# Substitutions in a minibinder against chondramide synthase cmdD

The target was chondramide synthase cmdD from Syntrophorhabdus.

Target sequence: MSSNLSLSYTPTEEAPEEGARKTQIHILPRRLKGLAASSGAIEGPCTILTGLENLHKIEDGAILVCQAASPKLAVVMHKLKALVTERGGPLAIASRYAREYEIPAVVGVNRIMQTVRDGDFIRVDGSNGTVEVMG

Starting binder sequence: SEEEEELSEEKKLLFFRLVFEIIDALYRGEADEESMMKLLERYIPSRWYQRLMRKALRAFRDQKEEEEEEERRRRRGGG

The two are predicted to dock like this:
């Protein structure tokens, strides 16, 4: 019986279904989704903040990845070129301050702290709310 | 810049330690912001770093307000 789909002019033209792309995902950069907190996009090596006692070690131009924002981060916001948090929403403190400092930010990125390691090359897209892990 | 050169490395480390301890004490209700800012100013004679601490105090107030609003939403939602 006729399908509900419109006639496909080139059904064999389509690439293999997502199975082939899924296989490449295990080898290719991972893309994680969060909430767009501050527009802009930038890429580079990331800095993982696992303990707030290490704030003094954050370097100028850092792409900071942390579990959640703390008021203590205010003392280093001027050094950051991007911010990624695992927790928090678009109205949270991290999001407000990223916009104030005009840096790209993605917040609420589930599992980011388990996915990236210090120094990994990532792309932070604060306009679309995505983080790509490239290396 | 001249502002970063106002503090020795030893004083910079003291600054970050004070930020950590002051914010924690404020969360525990063991201190008030005015007294803590005065304390920091006695040990950290840089207006640049004092301004950074004021930004942290603002962030502390904003975060507490957000936590209180979220707690109120949970109580209303839990009905």
């Amino acid at each position: 019986m006729s399908s509900n789909l419109s006639l496909s002019y080139t059904p064999t033209e389509e690439a293999p279904e997502e199975g082939a792309r899924k296989t490449q995902i295990h080898i290719l950069p991972r893309r994680l989704k969060g909430l767009a907190a501050s527009s802009g996009a930038i890429e580079g090596p990331c800095t993982i903040l696992t303990g707030l006692e290490n704030l003094h070690k954050i370097e100028d131009g850092a792409i900071l990845v942390c579990q959640a924002a703390s008021p203590k981060l205010a003392v280093v916001m001027h050094k950051l070129k991007a911010l990624v948090t695992e927790r928090g929403g678009p109205l949270a403190i991290a999001s407000r301050y990223a916009r104030e400092y005009e840096i790209p930010a993605v917040v609420g990125v589930n599992r980011i702290m388990q996915t990236v390691r210090d120094g990994d090359f990532i792309r932070v897209d604060g306009s679309n709310g995505t983080v790509e892990v490239m290396g | 810049s001249e502002e970063e050169e106002e503090l020795s490395e030893e004083k910079k480390l003291l600054f970050f330690r004070l930020v950590f301890e002051i914010i924690d004490a404020l969360y525990r209700g063991e201190a008030d912001e005015e007294s803590m800012m005065k304390l920091l100013e006695r040990y950290i004679p840089s207006r640049w770093y004092q301004r950074l601490m004021r930004k942290a105090l603002r962030a502390f107030r904003d975060q507490k307000e957000e936590e209180e609003e979220e707690e109120r939403r949970r109580r209303r939602g839990g009905g």

Nothing was measured experimentally, so all structures and binding outcomes here are computed predictions.

## Helix 1 and the middle of helix 3

Design 1 made L13F+F16N in binder helix 1. Leu13 had rested against target His56, and Phe16 against target Leu55, His56, Val75 and Val76. With L13F+F16N, the modelled complex seemed more loosely bound, and the starting sequence remained the baseline. No reliable binding pose emerged. A small polar asparagine would probably cover that largely hydrophobic patch poorly, although this design could not separate the two substitutions.

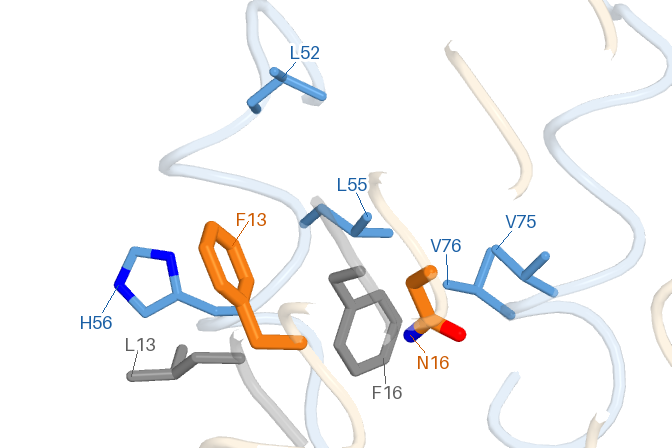
Binder substitutions L13F+F16N, with old side chains in gray, new ones in orange, and target Leu52, Leu55, His56, Val75 and Val76 in blue. In every panel, a dashed line is a polar contact in that particular model; the text follows the consensus of the predictions, so the two can differ.

Design 2 made F20N+R58V. Binder Phe20, in helix 1, had lain against target Leu52 and Lys72, while Arg58, in helix 3, had formed a salt bridge with target Glu100. Once the binder took on both, its predicted engagement with the target was greatly enhanced, and this became the baseline. Asn20 hydrogen-bonded to the backbone of target Leu52 and to Lys72, while still packing against that lysine. Val58 only grazed target Tyr97, and binder Glu66 lost contact with target Ala92. The new hydrogen bonds were the likelier source of the gain, since an amide can satisfy polar groups that a phenyl ring merely covers.

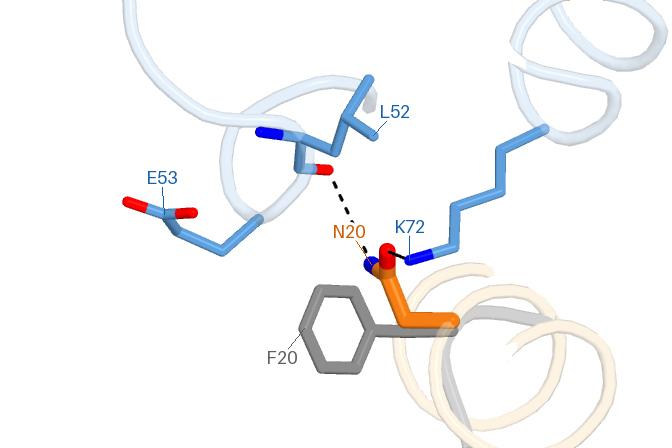
Binder F20N with target Leu52, Glu53 and Lys72.

Design 3 made K55A in helix 3, where binder Lys55 had hydrogen-bonded to target Tyr101. The K55A variant looked like a much worse binder than the baseline in the prediction and was dropped. It could not be placed on the target with confidence. Alanine lacks both the lysine's amino group and its long aliphatic stem, and either loss may have mattered.

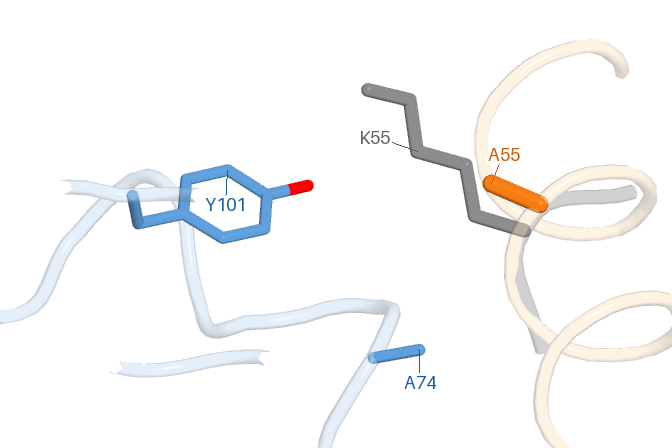
Binder K55A laid onto the earlier design's pose, with target Ala74 and Tyr101.

Design 4 made F16Y, adding a hydroxyl to the binder ring that touched target Leu55, His56, Val75 and Val76. When F16Y was applied, binding was predicted to persist essentially unchanged, so the baseline kept phenylalanine. Tyr16 still met target Leu55, His56 and Val75, lost Val76, and hydrogen-bonded to Lys79. The ring apparently did much the same job, with the polar contact perhaps offsetting the lost packing.

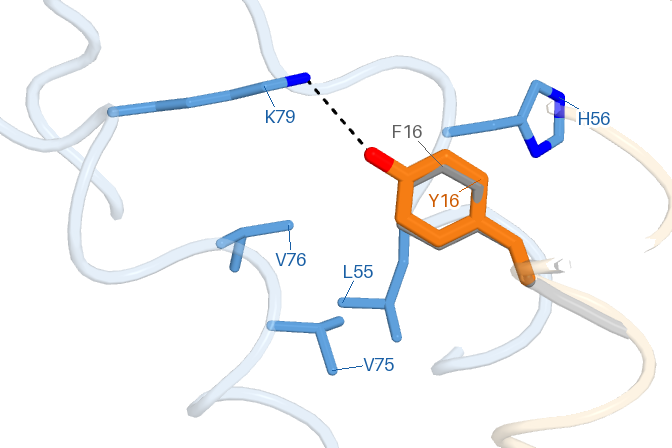
Binder F16Y with target Leu55, His56, Val75, Val76 and Lys79.

Design 5 made F15L+K55D. Binder Phe15, in helix 1, had touched target Val75, and Lys55 had bonded to target Tyr101. For the complex, this pair was computed to be a strongly affinity-reducing change, and it was discarded. There was no dependable pose to inspect. Aspartate shortened position 55 and reversed its charge near target Glu100, a plausible cost given design 3, but the smaller side chain at 15 could also have contributed.

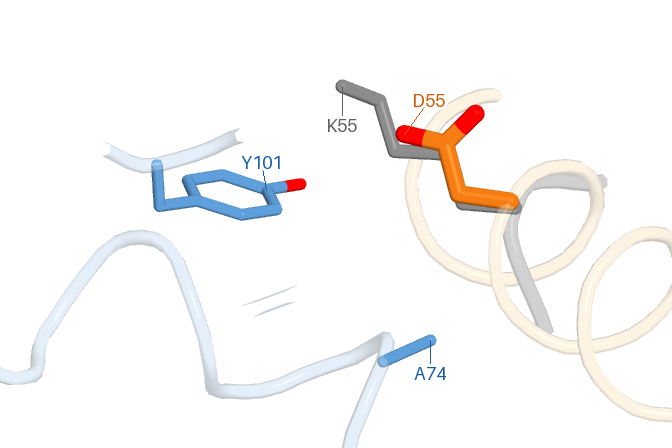
Binder K55D superimposed on the earlier design's pose, with target Ala74 and Tyr101.

Design 6 made L13F alone, at the binder leucine that leaned on target His56. In the model, L13F appeared to leave the binder no better or worse at binding, and Leu13 stayed. Phe13 touched the same histidine, suggesting that either hydrophobic side chain could serve. This pointed to F16N as the cause of the loss in design 1, though the baseline had since changed.

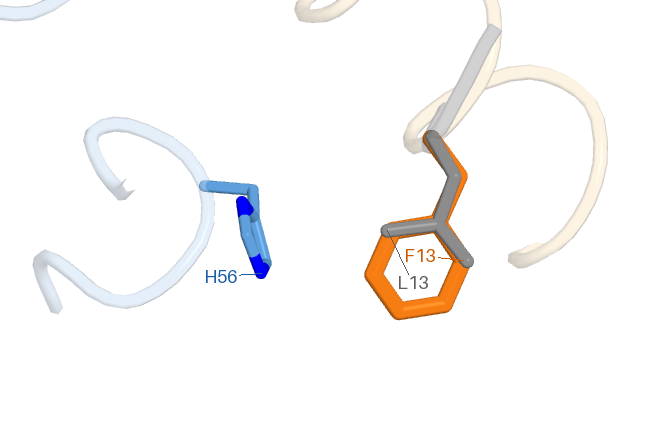
Binder L13F with target His56.

## Helix 3 and the target surface from Pro71 to Tyr101

Design 7 made F60I, replacing a binder ring that sat against target Pro71. With F60I, the predicted complex seemed far more loosely bound, and the baseline stood. The binder's placement became uncertain. Aromatic faces stack favorably on proline rings, and a branched isoleucine probably could not supply the same flat surface.

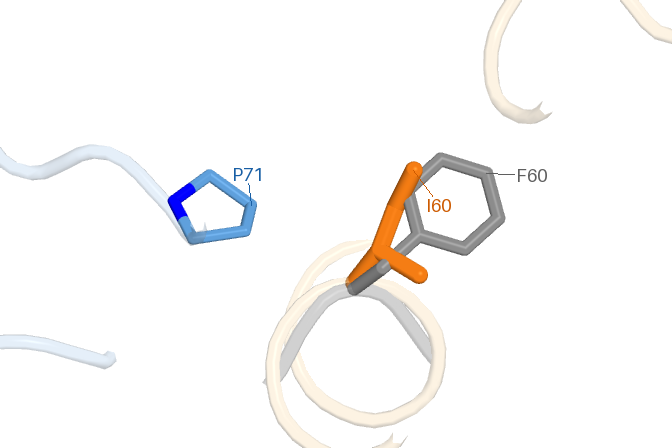
Binder F60I with target Pro71.

Design 8 made A59I at the neighboring binder position, where alanine had touched target Pro71 and Tyr97. With the binder carrying A59I, its engagement was expected to be severely impaired, so alanine was retained. Ile59 reached target Ala74 and Ile93 as well as Pro71 and Tyr97. Touching more residues evidently did not mean fitting better. The contacts alone did not explain the loss, but the larger side chain may have crowded a space suited to a methyl group.

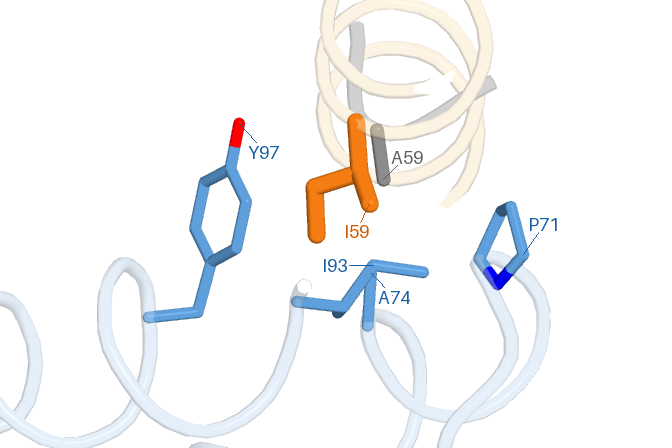
Binder A59I with target Pro71, Ala74, Ile93 and Tyr97.

Design 9 made V58R, restoring the original binder residue where valine had only brushed target Tyr97. The V58R variant looked like a better binder than the baseline in the model and replaced it. Arg58 regained its salt bridge with target Glu100, the likely reason. The binder now differed from the start only by F20N, so the gain in design 2 could be credited to the asparagine, which had outweighed an unfavorable companion.

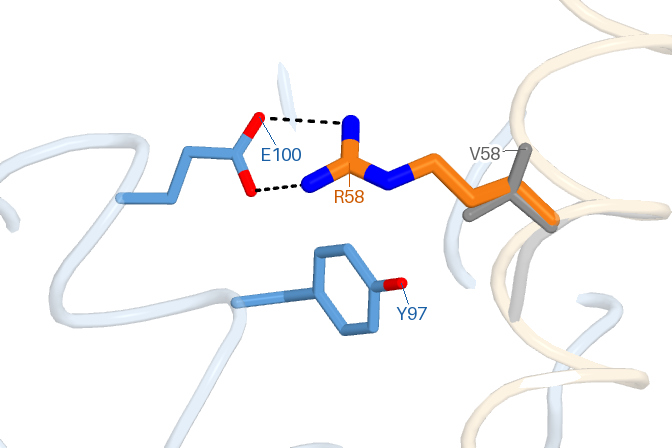
Binder V58R with target Tyr97 and Glu100.

Design 10 made K55W+E66F in helix 3. Binder Lys55 had hydrogen-bonded to target Tyr101, and in this baseline Glu66 formed a salt bridge with target Arg96. When the pair was applied, contact with the target was predicted to weaken sharply, and neither substitution was kept. No trustworthy pose was found. Both exchanged a charged side chain for a bulky aromatic, so the blame could not be divided, although every design lacking Lys55 had fared badly.

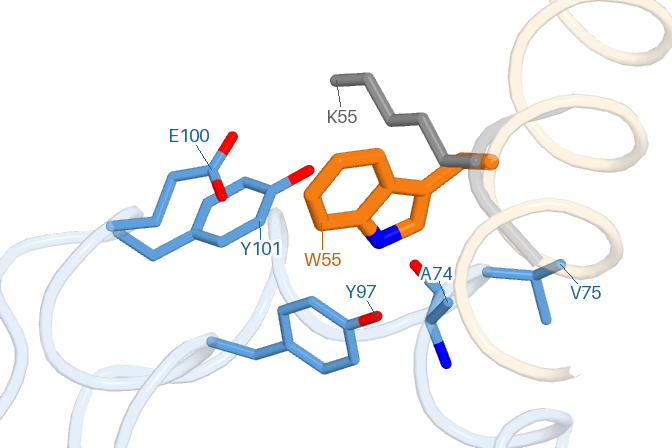
Binder K55W with target Ala74, Val75, Tyr97, Glu100 and Tyr101.

Design 11 made Q63H, where binder Gln63 had packed against target Pro71 and Ile93. In the computed complex, Q63H was an affinity-reducing change and was set aside. His63 kept both contacts and added target Ala69, while binder Glu66 came to touch target Ile93. These contacts did not account for the decline; possibly the rigid ring fitted less comfortably than a flexible glutamine.

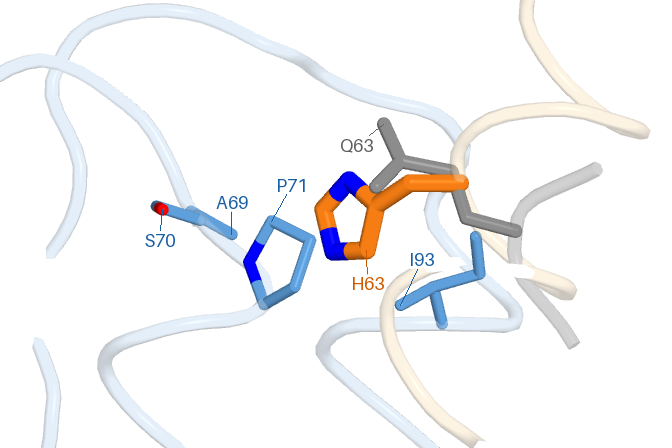
Binder Q63H with target Ala69, Ser70, Pro71 and Ile93.

## The periphery and the two contact helices

Design 12 made E3A+R51H. Neither binder Glu3, in a loop near the N-terminus, nor Arg51, in helix 3, had held a steady contact with the target. In the model, E3A+R51H appeared to leave the binder better at binding, and both entered the baseline. Neither new residue contacted the target consistently, but binder Lys55 exchanged its hydrogen bond to target Tyr101 for a salt bridge with Glu100. Removing a positive charge one helical turn from Lys55 might have let it reposition. Any such effect was indirect, and neither substitution was tested alone.

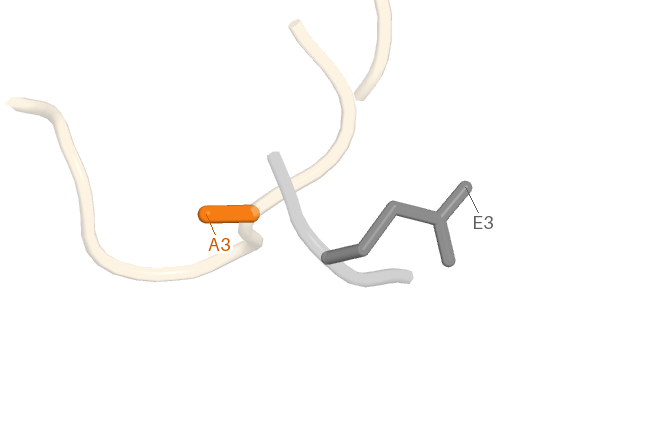
Binder E3A, with no target residue close enough to be drawn.

Design 13 made N20F+W48F. Binder Asn20 had hydrogen-bonded to target Lys72 and the backbone of target Leu52, and Trp48, in helix 3, had lain against target His78. With N20F+W48F, the modelled complex seemed much more loosely bound, and the pair was rejected. Phe20 packed against target Leu52 and Lys72 without the hydrogen bonds, and Phe48 still met His78. Undoing F20N probably explained much of the loss, which left the effect of the smaller ring at 48 unknown.

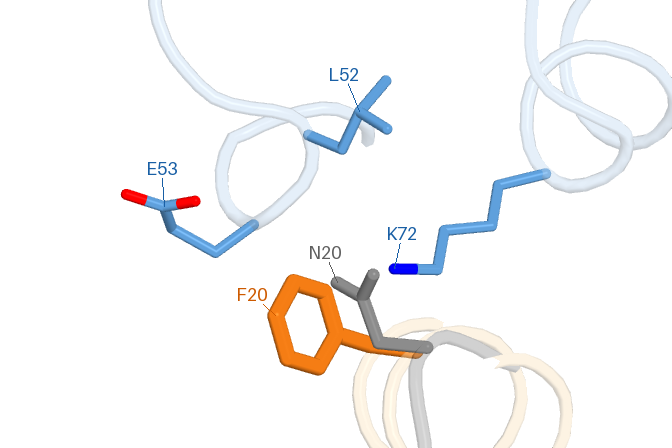
Binder N20F with target Leu52, Glu53 and Lys72.

Design 14 made F16Y+Q63H. Binder Phe16 had covered target Leu55, His56, Val75 and Val76, and Gln63 had touched target Pro71 and Ile93. When the binder took on both, its predicted engagement was impaired, and the baseline held. Tyr16 again traded target Val76 for a hydrogen bond to Lys79, His63 kept the glutamine's partners, and binder Lys55 lost its salt bridge with target Glu100. Judging from the single substitutions, Q63H was the likelier cause.

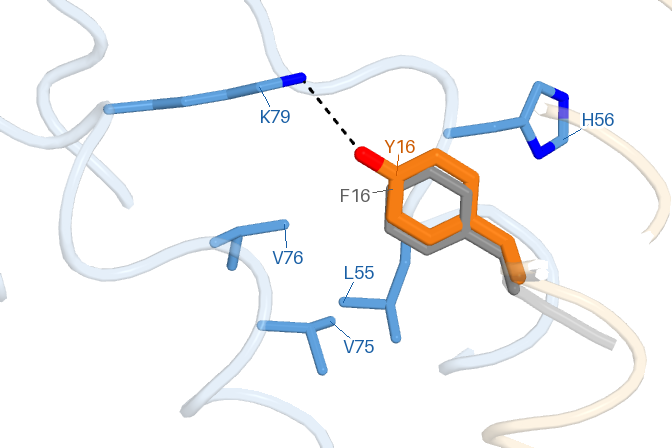
Binder F16Y beside target Leu55, His56, Val75, Val76 and Lys79.

Design 15 made L52E+R58I in helix 3. The binder's own Leu52 had rested on target Val75 and His78, while Arg58 by now only skimmed target Tyr97. The L52E+R58I variant looked like a far worse binder than the baseline by prediction and was not carried forward. It yielded no convincing pose. Burying a carboxylate against valine would probably be costly, and isoleucine at 58 resembled the valine that had done less well than arginine, so both may have contributed.

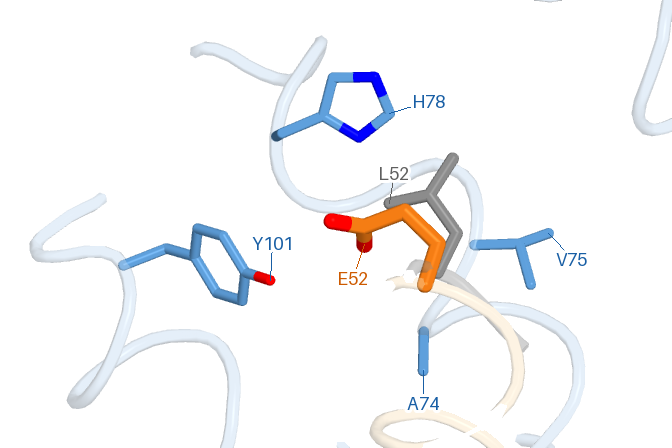
Binder L52E laid onto the earlier design's pose, with target Ala74, Val75, His78 and Tyr101.

Design 16 made V19I+I23L in helix 1. Binder Val19 had touched target Lys72 and Val75, and Ile23 had touched target Pro71 and Lys72. When both were applied, contact with the target was expected to weaken greatly, and the baseline was kept. The bound arrangement could not be predicted reliably. Both side chains remained hydrophobic, which suggested that exact size or branching mattered at one or both positions.

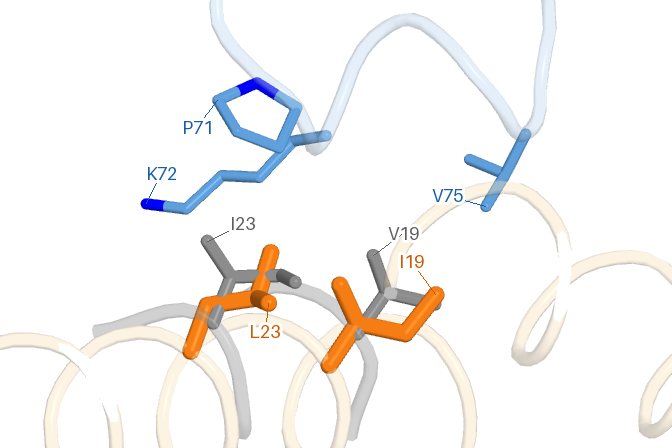
Binder V19I+I23L with target Pro71, Lys72 and Val75.

Design 17 made N20R, replacing the binder amide that bonded to target Lys72 and the backbone of target Leu52. For the complex, N20R was predicted to be a strongly affinity-reducing change, and Asn20 stayed. No pose was secure enough to show new contacts. Arginine was probably too long to reproduce the asparagine's hydrogen bonds, and it would have brought a positive charge close to target Lys72.

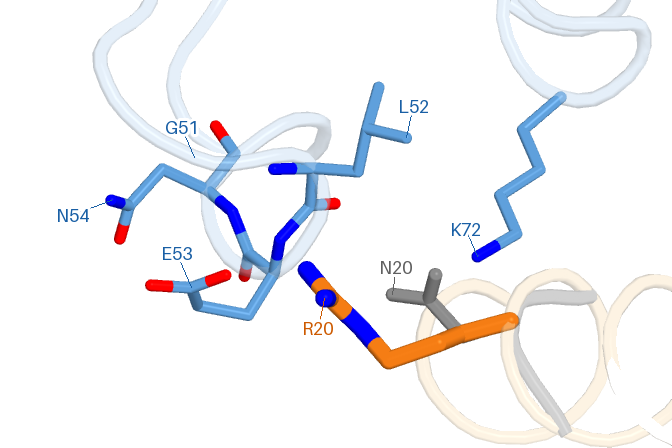
Binder N20R overlaid on the earlier design's pose, with target Gly51, Leu52, Glu53, Asn54 and Lys72.

## The whole interface

The best overall was design 12, which carried E3A+F20N+R51H relative to the start. It was predicted to bind far better than the starting binder, and its interface was modelled with confidence.

Final binder sequence: SEAEEELSEEKKLLFFRLVNEIIDALYRGEADEESMMKLLERYIPSRWYQHLMRKALRAFRDQKEEEEEEERRRRRGGG

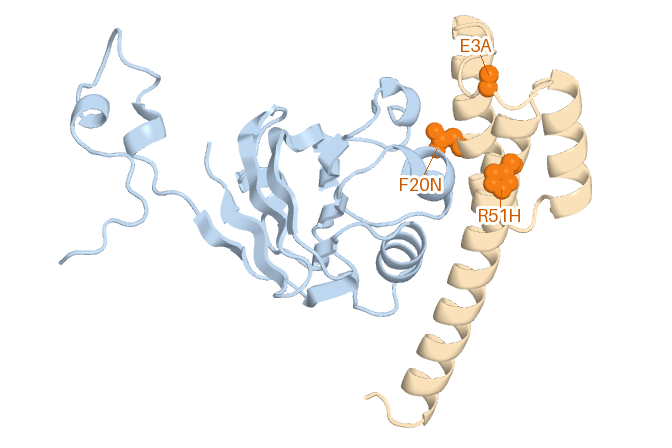
The whole final complex, with the target in pale blue, the binder in pale orange, and the side chains changed by E3A+F20N+R51H as orange spheres.

The predictions favored a closely fitted hydrophobic face over target Pro71 and Val75, supplied by binder Phe15, Phe16, Val19, Ile23, Leu52, Ala59 and Phe60. They preferred a small residue at 59, an aromatic ring at 60, and glutamine over histidine at 63. Position 16 accepted phenylalanine or tyrosine, and position 13 leucine or phenylalanine. Positions 15, 19, 23, 48 and 52 were changed only in pairs, so the case for keeping each was less certain.

Among polar contacts, the clearest preference was for asparagine at binder position 20, a short, neutral side chain able to bond with target Lys72 and the Leu52 backbone. Lysine was favored at 55, near target Glu100 and Tyr101, and arginine over valine at 58, although its salt bridge did not persist in the final model. Ala3 and His51 were favored as a pair. Binder Asp24 paired with target Lys72, Asp62 with target Arg96 and Tyr97, and Tyr27 touched target Pro71, but none was varied.

The predictions argued against phenylalanine or arginine at 20, added bulk at 59, loss of the ring at 60, and removal of Lys55. More tentatively, they disfavored polar or charged replacements for binder Phe16 and Leu52 that gave up hydrophobic packing against target Val75.